# Fitting a nanobody to a helical surface on a DUF721 protein

A surface that mixes charged and hydrophobic side chains poses a chemical problem. Covering its nonpolar groups is favorable, but a neighboring charge pays for any water it loses unless the binder supplies a polar partner. The site considered here is such a surface, formed by helices of a DUF721 domain-containing protein from the Bacteroidota/Chlorobiota group. All structures and binding effects below are model predictions, and experiments might show something different.

Target sequence: MPADGPRPLGEVLKEVIDELGVQEEVDEARVVETWASLAGEKINSVTESAWMKGSTLYVKITSAAWRQELHMNRRKWRDRLNGALEAELVDEIVFR

Starting nanobody: EVQLVESGGGLVQAGGSLRLSCVASGIDVEDALLAWYRQPPGNERDWVATIGTAVIDYADSVKGRFTVSRDNAKNTLYLQMNSLEPEDTATYYCWDILNDIWGQGTLVTVSS

In silico complex, binder last:
């Protein structure tokens, strides 16, 4: 909506921040959902949670052996994830 | 370029054994994360077993009866199935998890 006359900088800045926040939340949801789709049934069965912090996807794995297996291939998983997203949304995957 | 070809399926009586093979090309099975899945008639694909560098894991329904292994010289993944039950009747698939490549499947029928 165009404003009637000049708008305070704080008001305009808040609207931009709110829109960026919504887009970030949508992107983070897409990342988490796409990871679950790629990982498949078994890896999901040993996954406690997954979330984004910045451009890093954190995946909490309940099995030490699976955590090591996933960690060794973390860059291939990242590249495959970004490929499926058709965007470079994830710089790093951390398996905890 | 990755290809997986299953073989070794067939008809077997309950209590019997079969060994399935999955011959790989385009990857080295030594370094791969590979799984066996099965699809019973009219049902969804179910996870059976997985083998990787750090993991060897089995579905509860097959633990103690099935063994996954690989022969790096033949670039082949195996599934040794012992003490077969009619409920094990399914088409069995191998899956390269990291490349998302499936084989065409091999049918196992276990008669009572």

Residues are numbered sequentially along each chain, without an antibody numbering scheme. The target presents Trp66, Trp77, Leu38 and Met72 among the charges of Lys42, Glu69, Lys76 and Arg80. At the outset, the nanobody's CDR1 and CDR2 loops meet the region around Trp66 and Glu69, while CDR3 reaches Asn73, Trp77 and Arg80. Each round changes the nanobody and compares the result with the parent, the best design up to that point.

## 1. Position 55

With arginine in place of Val55 in CDR2, the nanobody is expected to be a weaker binder. Valine rests against the target's Ala65, Trp66 and Glu69, and its backbone hydrogen-bonds to Glu69. Arginine might seem a natural partner for that glutamate, yet it keeps only Ala65 and Trp66. Contacts shift elsewhere too, with gains at the target's Glu41 and Lys42 and losses at Gln68 and Met72. The long side chain probably unseats the loop.

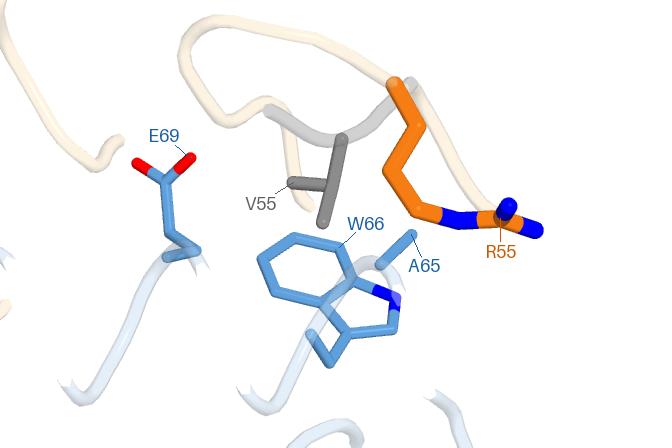
Arginine in place of Val55 near Ala65, Trp66 and Glu69, with the old side chain gray, the new one orange and target residues blue. Dashes in these pictures mark polar contacts in a single prediction; the text goes by what most predictions agree on, which may be fewer bonds.

## 2. Positions 57 and 99

Tryptophan in place of both Asp57 in CDR2 and Asn99 in CDR3 is predicted to be strongly deleterious. No reliable binding geometry emerges. In the parent, Asp57 forms a salt bridge with the target's Lys42 and a hydrogen bond with Trp66, while Asn99 has no consistent partner. Losing the carboxylate is a plausible cause, although either bulky ring could also be responsible.

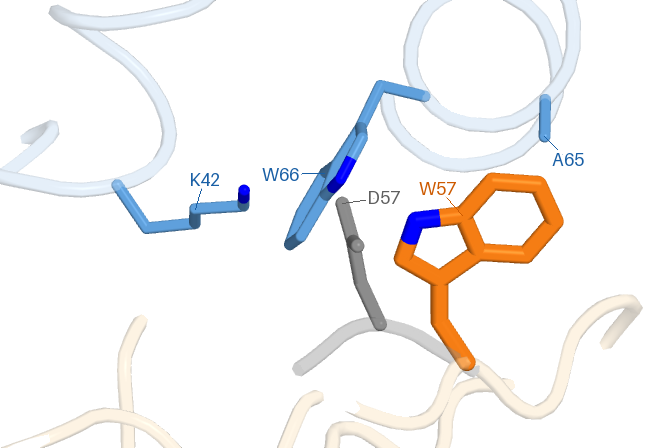
Tryptophan in place of Asp57, with the target's Lys42, Ala65 and Trp66.

## 3. Positions 33 and 100

Phenylalanine goes in place of Leu33 in CDR1 and of Asp100 in CDR3, and the predicted effect is positive. Phe33 lies against the target's Trp66 and Glu69, as leucine does. Phe100 gives up a salt bridge to the target's Arg80 but stays against that residue and also reaches Leu38. The binder's Ile97 loses its backbone hydrogen bond to Arg80.

An aromatic face can suit both a leucine and the flat guanidinium of arginine, which may outweigh an exposed ion pair. The credit cannot be divided between the changes, and both enter the new parent.

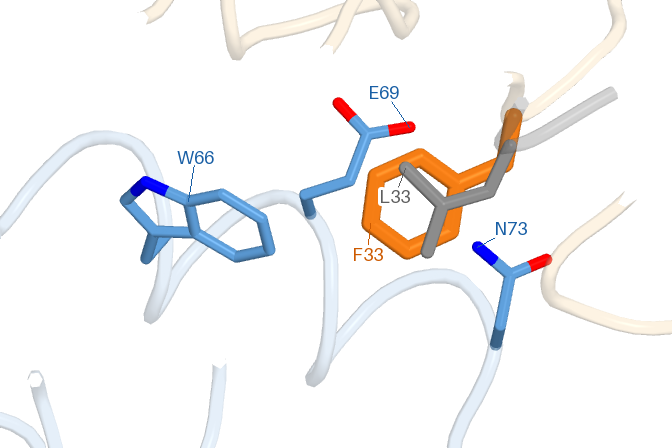
Phenylalanine in place of Leu33, with the target's Trp66, Glu69 and Asn73.

## 4. Positions 33 and 100

A variant with isoleucine in place of Phe33 and asparagine in place of Phe100 is expected to be a much weaker binder. Ile33 still meets the target's Glu69 but no longer Trp66, and Asn100 meets Arg80 but no longer Leu38. Each smaller side chain thus leaves a hydrophobic partner behind, which probably contributes to the decline.

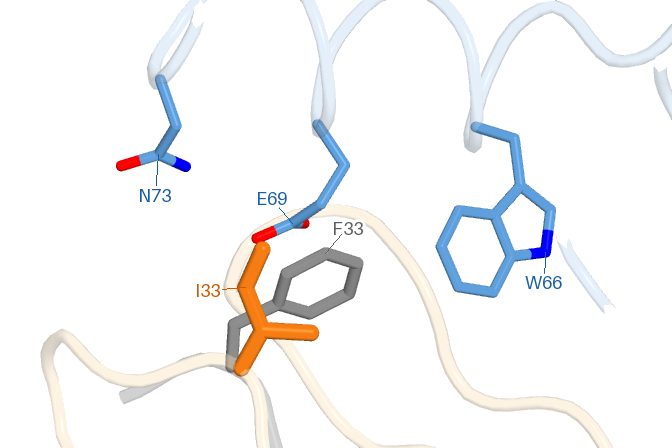
Isoleucine in place of Phe33, with the target's Trp66, Glu69 and Asn73.

## 5. Positions 50 and 100

The predicted effect of serine in place of Thr50 in CDR2, together with leucine in place of Phe100, is negative. Serine preserves threonine's contact with the target's Trp66. Leucine, however, only grazes Leu38 and no longer lies against Arg80, although the binder's Asn99 gains a hydrogen bond to that arginine. Hydrophobicity alone may be insufficient at position 100, but the missing methyl group at position 50 could also matter.

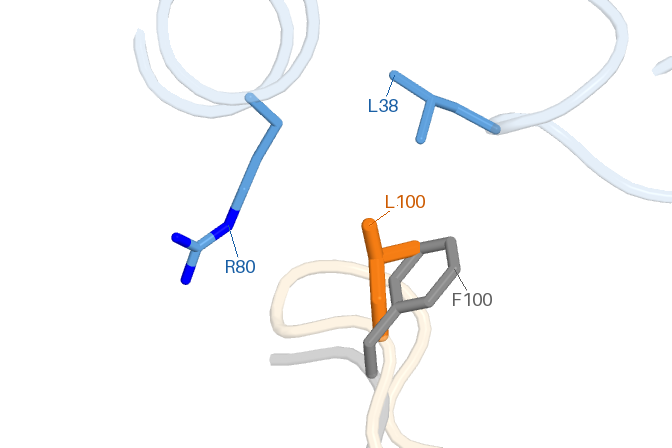
Leucine in place of Phe100, with the target's Leu38 and Arg80.

## 6. Positions 53 and 57

Within CDR2, histidine in place of Thr53 and isoleucine in place of Asp57 are together predicted to be highly deleterious. The complex cannot be modelled with confidence. The parent's Thr53 touches the target's Met72 and hydrogen-bonds to Glu69 through its backbone. Isoleucine can reproduce neither of Asp57's polar bonds to Lys42 and Trp66, so suspicion again falls on position 57, without clearing histidine.

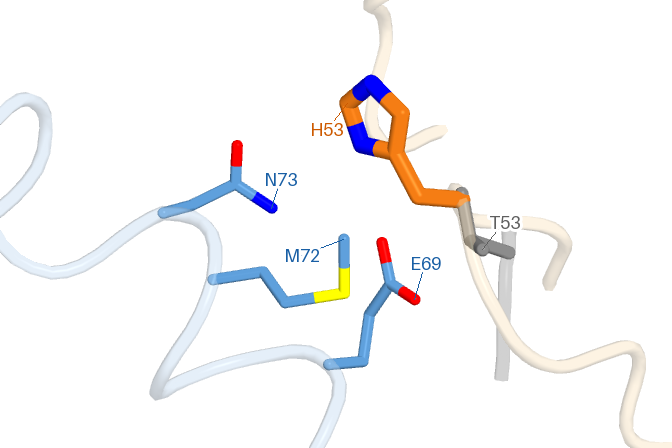
Histidine in place of Thr53, with the target's Glu69, Met72 and Asn73.

## 7. Position 98

Serine in place of Leu98 in CDR3 has a large negative predicted effect. Leucine sits against the target's Asn73 and Trp77, with a backbone hydrogen bond to Arg80. Serine hydrogen-bonds to Asn73 and touches Lys76, but loses both Trp77 and the bond to Arg80. Because this change is made alone, it is good evidence that leucine matters here, probably by covering an indole ring that a small hydroxyl side chain leaves exposed.

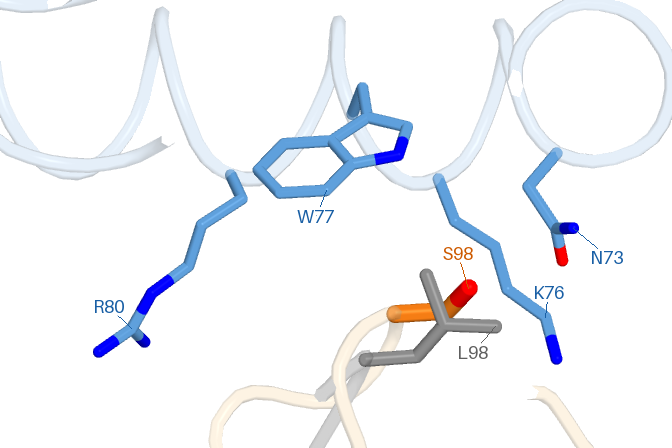
Serine in place of Leu98, with the target's Asn73, Lys76, Trp77 and Arg80.

## 8. Positions 33 and 100

Histidine in place of Phe33, combined with tyrosine in place of Phe100, is expected to give a far weaker binder. His33 retains the target's Trp66 and Glu69 and adds a hydrogen bond to the glutamate. Tyr100 stays on Arg80 but loses Leu38, and the binder's Leu98 trades its backbone bond to Arg80 for contact with Lys76. Both replacements are aromatic, so their added polarity may be the difficulty: polar groups cost more to remove from water.

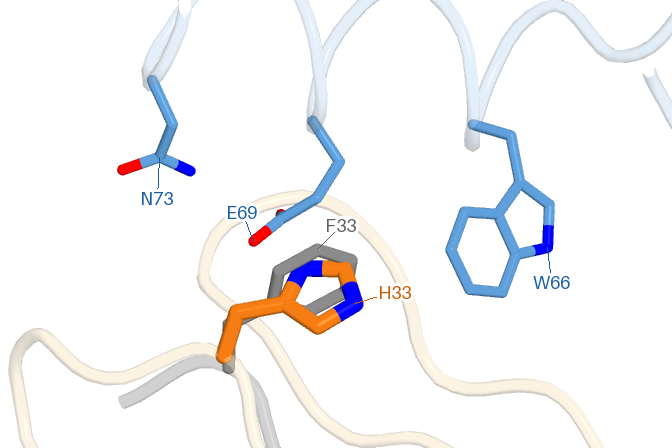
Histidine in place of Phe33, with the target's Trp66, Glu69 and Asn73.

## 9. Positions 33 and 54

With serine in place of Phe33 and glycine in place of Ala54 in CDR2, the predicted effect is strongly negative. Ser33 hydrogen-bonds to the target's Glu69 but abandons Trp66. Gly54 keeps the backbone bond to Glu69 while losing alanine's packing against that residue and Gln68. The binder's Thr53 gains hydrogen bonds to Glu69 and Asn73 but leaves Met72. New polar bonds appear to be poor compensation for so much lost packing.

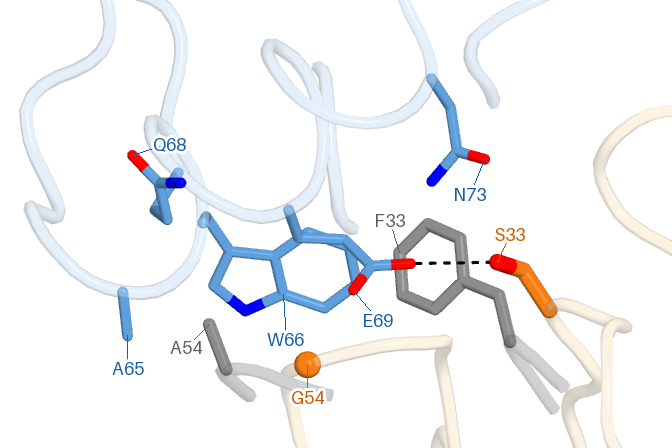
Serine in place of Phe33 and glycine in place of Ala54, with the target's Ala65, Trp66, Gln68, Glu69 and Asn73.

## 10. Positions 55 and 99

Phenylalanine in place of Val55 and glycine in place of Asn99 are predicted to be very deleterious as a pair. Like arginine in round 1, Phe55 keeps the target's Ala65 and Trp66 but loses Glu69, backbone bond included, and the neighboring Ala54 comes away from Gln68. Position 99 only brushes Arg80 in either form. The repeated pattern suggests limited room at position 55, though glycine may also loosen CDR3.

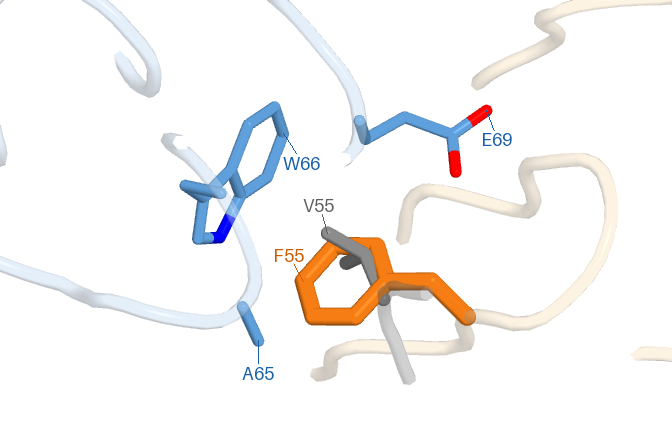
Phenylalanine in place of Val55, with the target's Ala65, Trp66 and Glu69.

## 11. Positions 33 and 55

A much weaker binder is expected with tyrosine in place of Phe33 and glycine in place of Val55. No dependable arrangement of the complex is found. Both parent residues adjoin the target's Trp66 and Glu69. Tyrosine adds a hydroxyl that needs space and a partner, whereas glycine removes a side chain and frees the backbone. Either could disturb this patch.

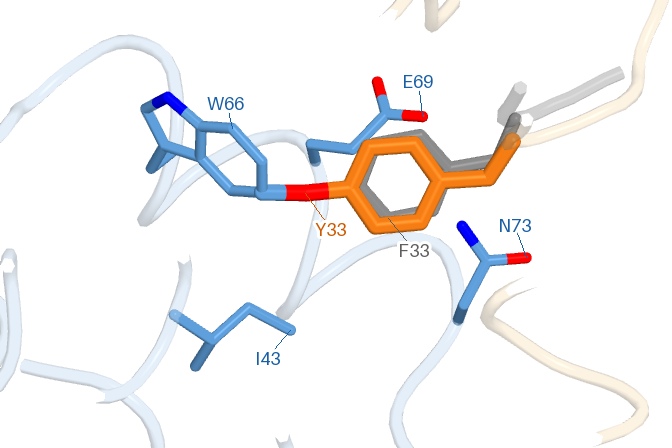
Tyrosine in place of Phe33, with the target's Ile43, Trp66, Glu69 and Asn73.

## 12. Positions 50 and 53

Phenylalanine in place of Thr50, with arginine in place of Thr53, is predicted to be beneficial. Phe50 keeps the contact with the target's Trp66 and extends to Lys42, whose hydrocarbon stem can lie against a ring. Arg53 preserves threonine's backbone bond to Glu69 and its contact with Met72, without forming a salt bridge. The wider reach of Phe50 is the visible gain, but neither change is tested alone. Both are carried forward.

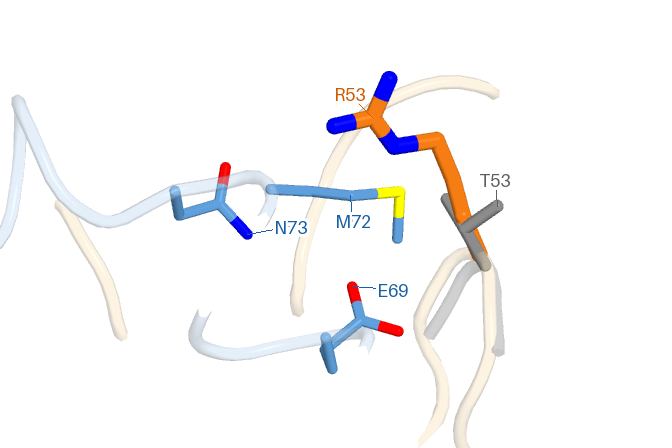
Arginine in place of Thr53, with the target's Glu69, Met72 and Asn73.

## 13. Position 54

For arginine in place of Ala54, the predicted effect is negative. Arginine retains alanine's contacts with the target's Gln68 and Glu69, including the backbone bond, and adds Met72. The contacts therefore do not explain the result. One possibility is the cost of confining a flexible, charged side chain beside the binder's own Arg53.

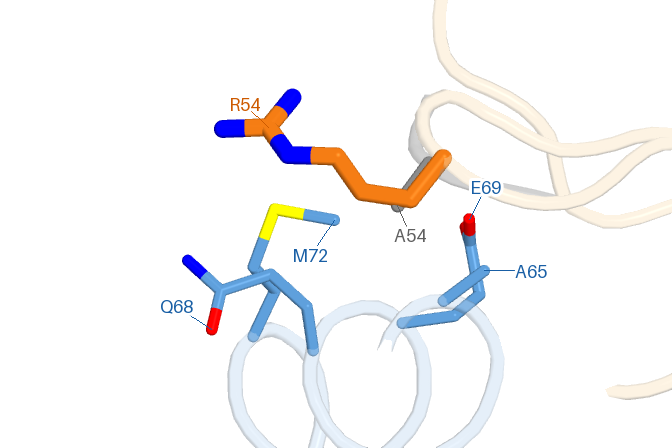
Arginine in place of Ala54, with the target's Ala65, Gln68, Glu69 and Met72.

## 14. Position 97

Valine in place of Ile97 in CDR3 is expected to make a stronger binder. Both side chains rest on the target's Trp77, but with valine present the binder's Phe100 also reaches that indole. Trimming a single carbon may let the loop settle and the rings approach each other. Val97 joins the parent.

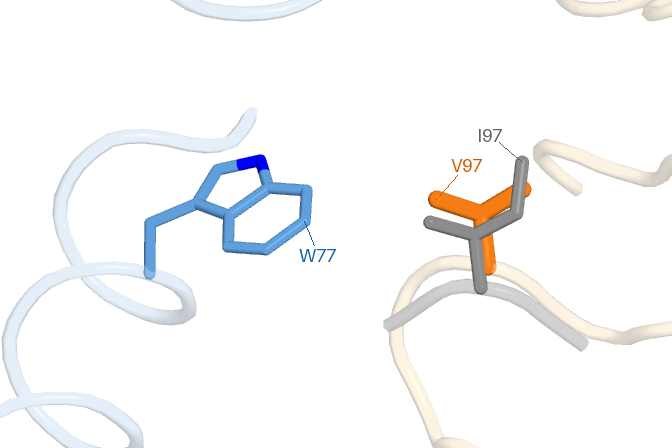
Valine in place of Ile97, with the target's Trp77.

## 15. Positions 53 and 57

Putting tyrosine in place of Arg53 and lysine in place of Asp57 is predicted to be severely deleterious. The nanobody has no convincing placement on the target. Lysine would set a positive charge beside the target's Lys42, where aspartate forms a salt bridge, making repulsion a reasonable inference. Tyrosine's fit near Glu69 and Met72 cannot be judged separately.

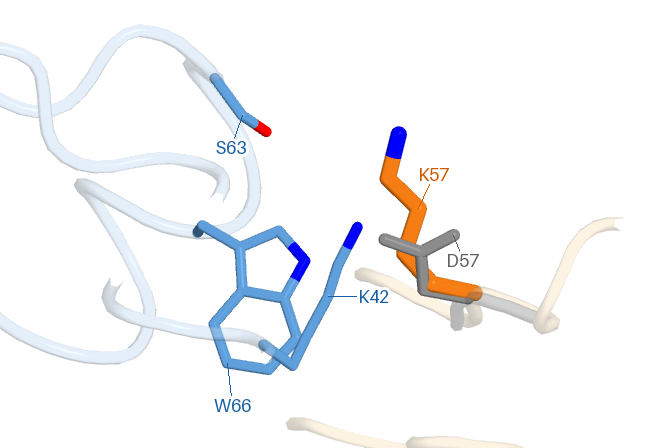
Lysine in place of Asp57, laid onto the parent's pose, with the target's Lys42, Ser63 and Trp66.

## 16. Positions 52 and 99

Glutamate in place of Gly52 in CDR2 and aspartate in place of Asn99 have a strongly negative predicted effect. The modelled complex is too uncertain to read. In the parent, Gly52 just skims the target's Glu69, and Asn99 now hydrogen-bonds to Lys76 and, through its backbone, to Arg80. Aspartate looks compatible with those basic residues, so crowding and repulsion between Glu52 and Glu69 seem the likelier cause.

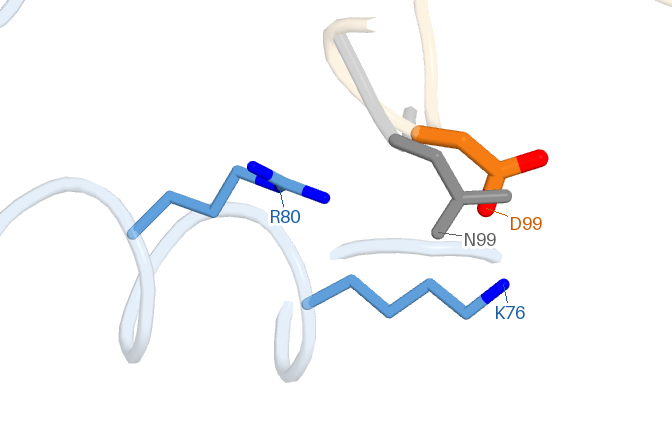
Aspartate in place of Asn99, with the target's Lys76 and Arg80.

## 17. Positions 52 and 98

With histidine in place of Gly52 and methionine in place of Leu98, the nanobody is expected to be a far weaker binder. Again, no trustworthy binding geometry results. Methionine is a fairly conservative substitute for a leucine lying against the target's Asn73, Lys76 and Trp77, whereas histidine introduces a ring close to Glu69. Position 52 may lack room for a large side chain, though methionine could share the blame.

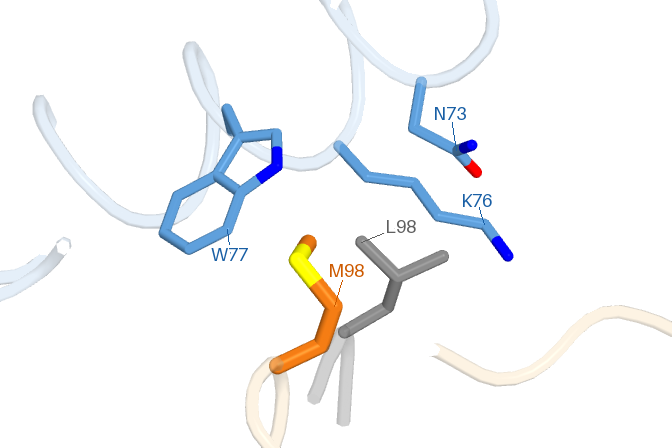
Methionine in place of Leu98, with the target's Asn73, Lys76 and Trp77.

## The resulting design

The best design overall comes from round 14 and carries Phe33, Phe50, Arg53, Val97 and Phe100. It is expected to be a much stronger binder than the starting nanobody, and its interface is modelled with confidence.

Final sequence: EVQLVESGGGLVQAGGSLRLSCVASGIDVEDAFLAWYRQPPGNERDWVAFIGRAVIDYADSVKGRFTVSRDNAKNTLYLQMNSLEPEDTATYYCWDVLNFIWGQGTLVTVSS

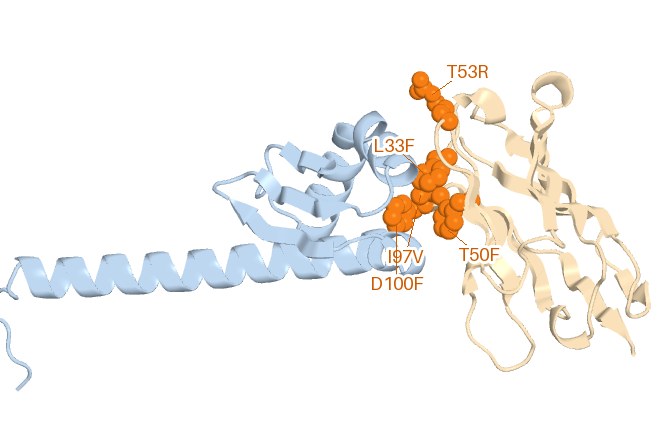
The final complex, with the target pale blue, the nanobody pale orange and side chains that differ from the start shown as orange spheres.

## What the target asks of a binder

The predictions favor nonpolar cover for both target tryptophans. Around Trp66, this comes from phenylalanines at binder positions 33 and 50 and a compact valine at 55. Around Trp77, it comes from valine at 97, leucine at 98 and phenylalanine at 100, which also spans Leu38 and Arg80. The evidence is most direct for positions 55, 97 and 98, each changed alone.

The favored designs also satisfy the target's charges. Glu69 takes backbone hydrogen bonds from binder positions 53 to 55, with arginine accepted at 53 and alanine preferred at 54. Asp57 pairs with Lys42, and Asn99 bonds to Lys76 and Arg80. In the framework, Trp47 lies against Lys42, while Asp46 remains near the like-charged Glu41, an untested possible liability.

The predictions argue against large side chains at 54 and 55 and against exchanging Leu98 for a small polar residue. On the less direct evidence of paired changes, they also disfavor replacing Gly52 or Asp57, or putting smaller or more polar residues at 33 and 100. On this surface, an extra hydrogen bond is not expected to repay the loss of close packing against a tryptophan.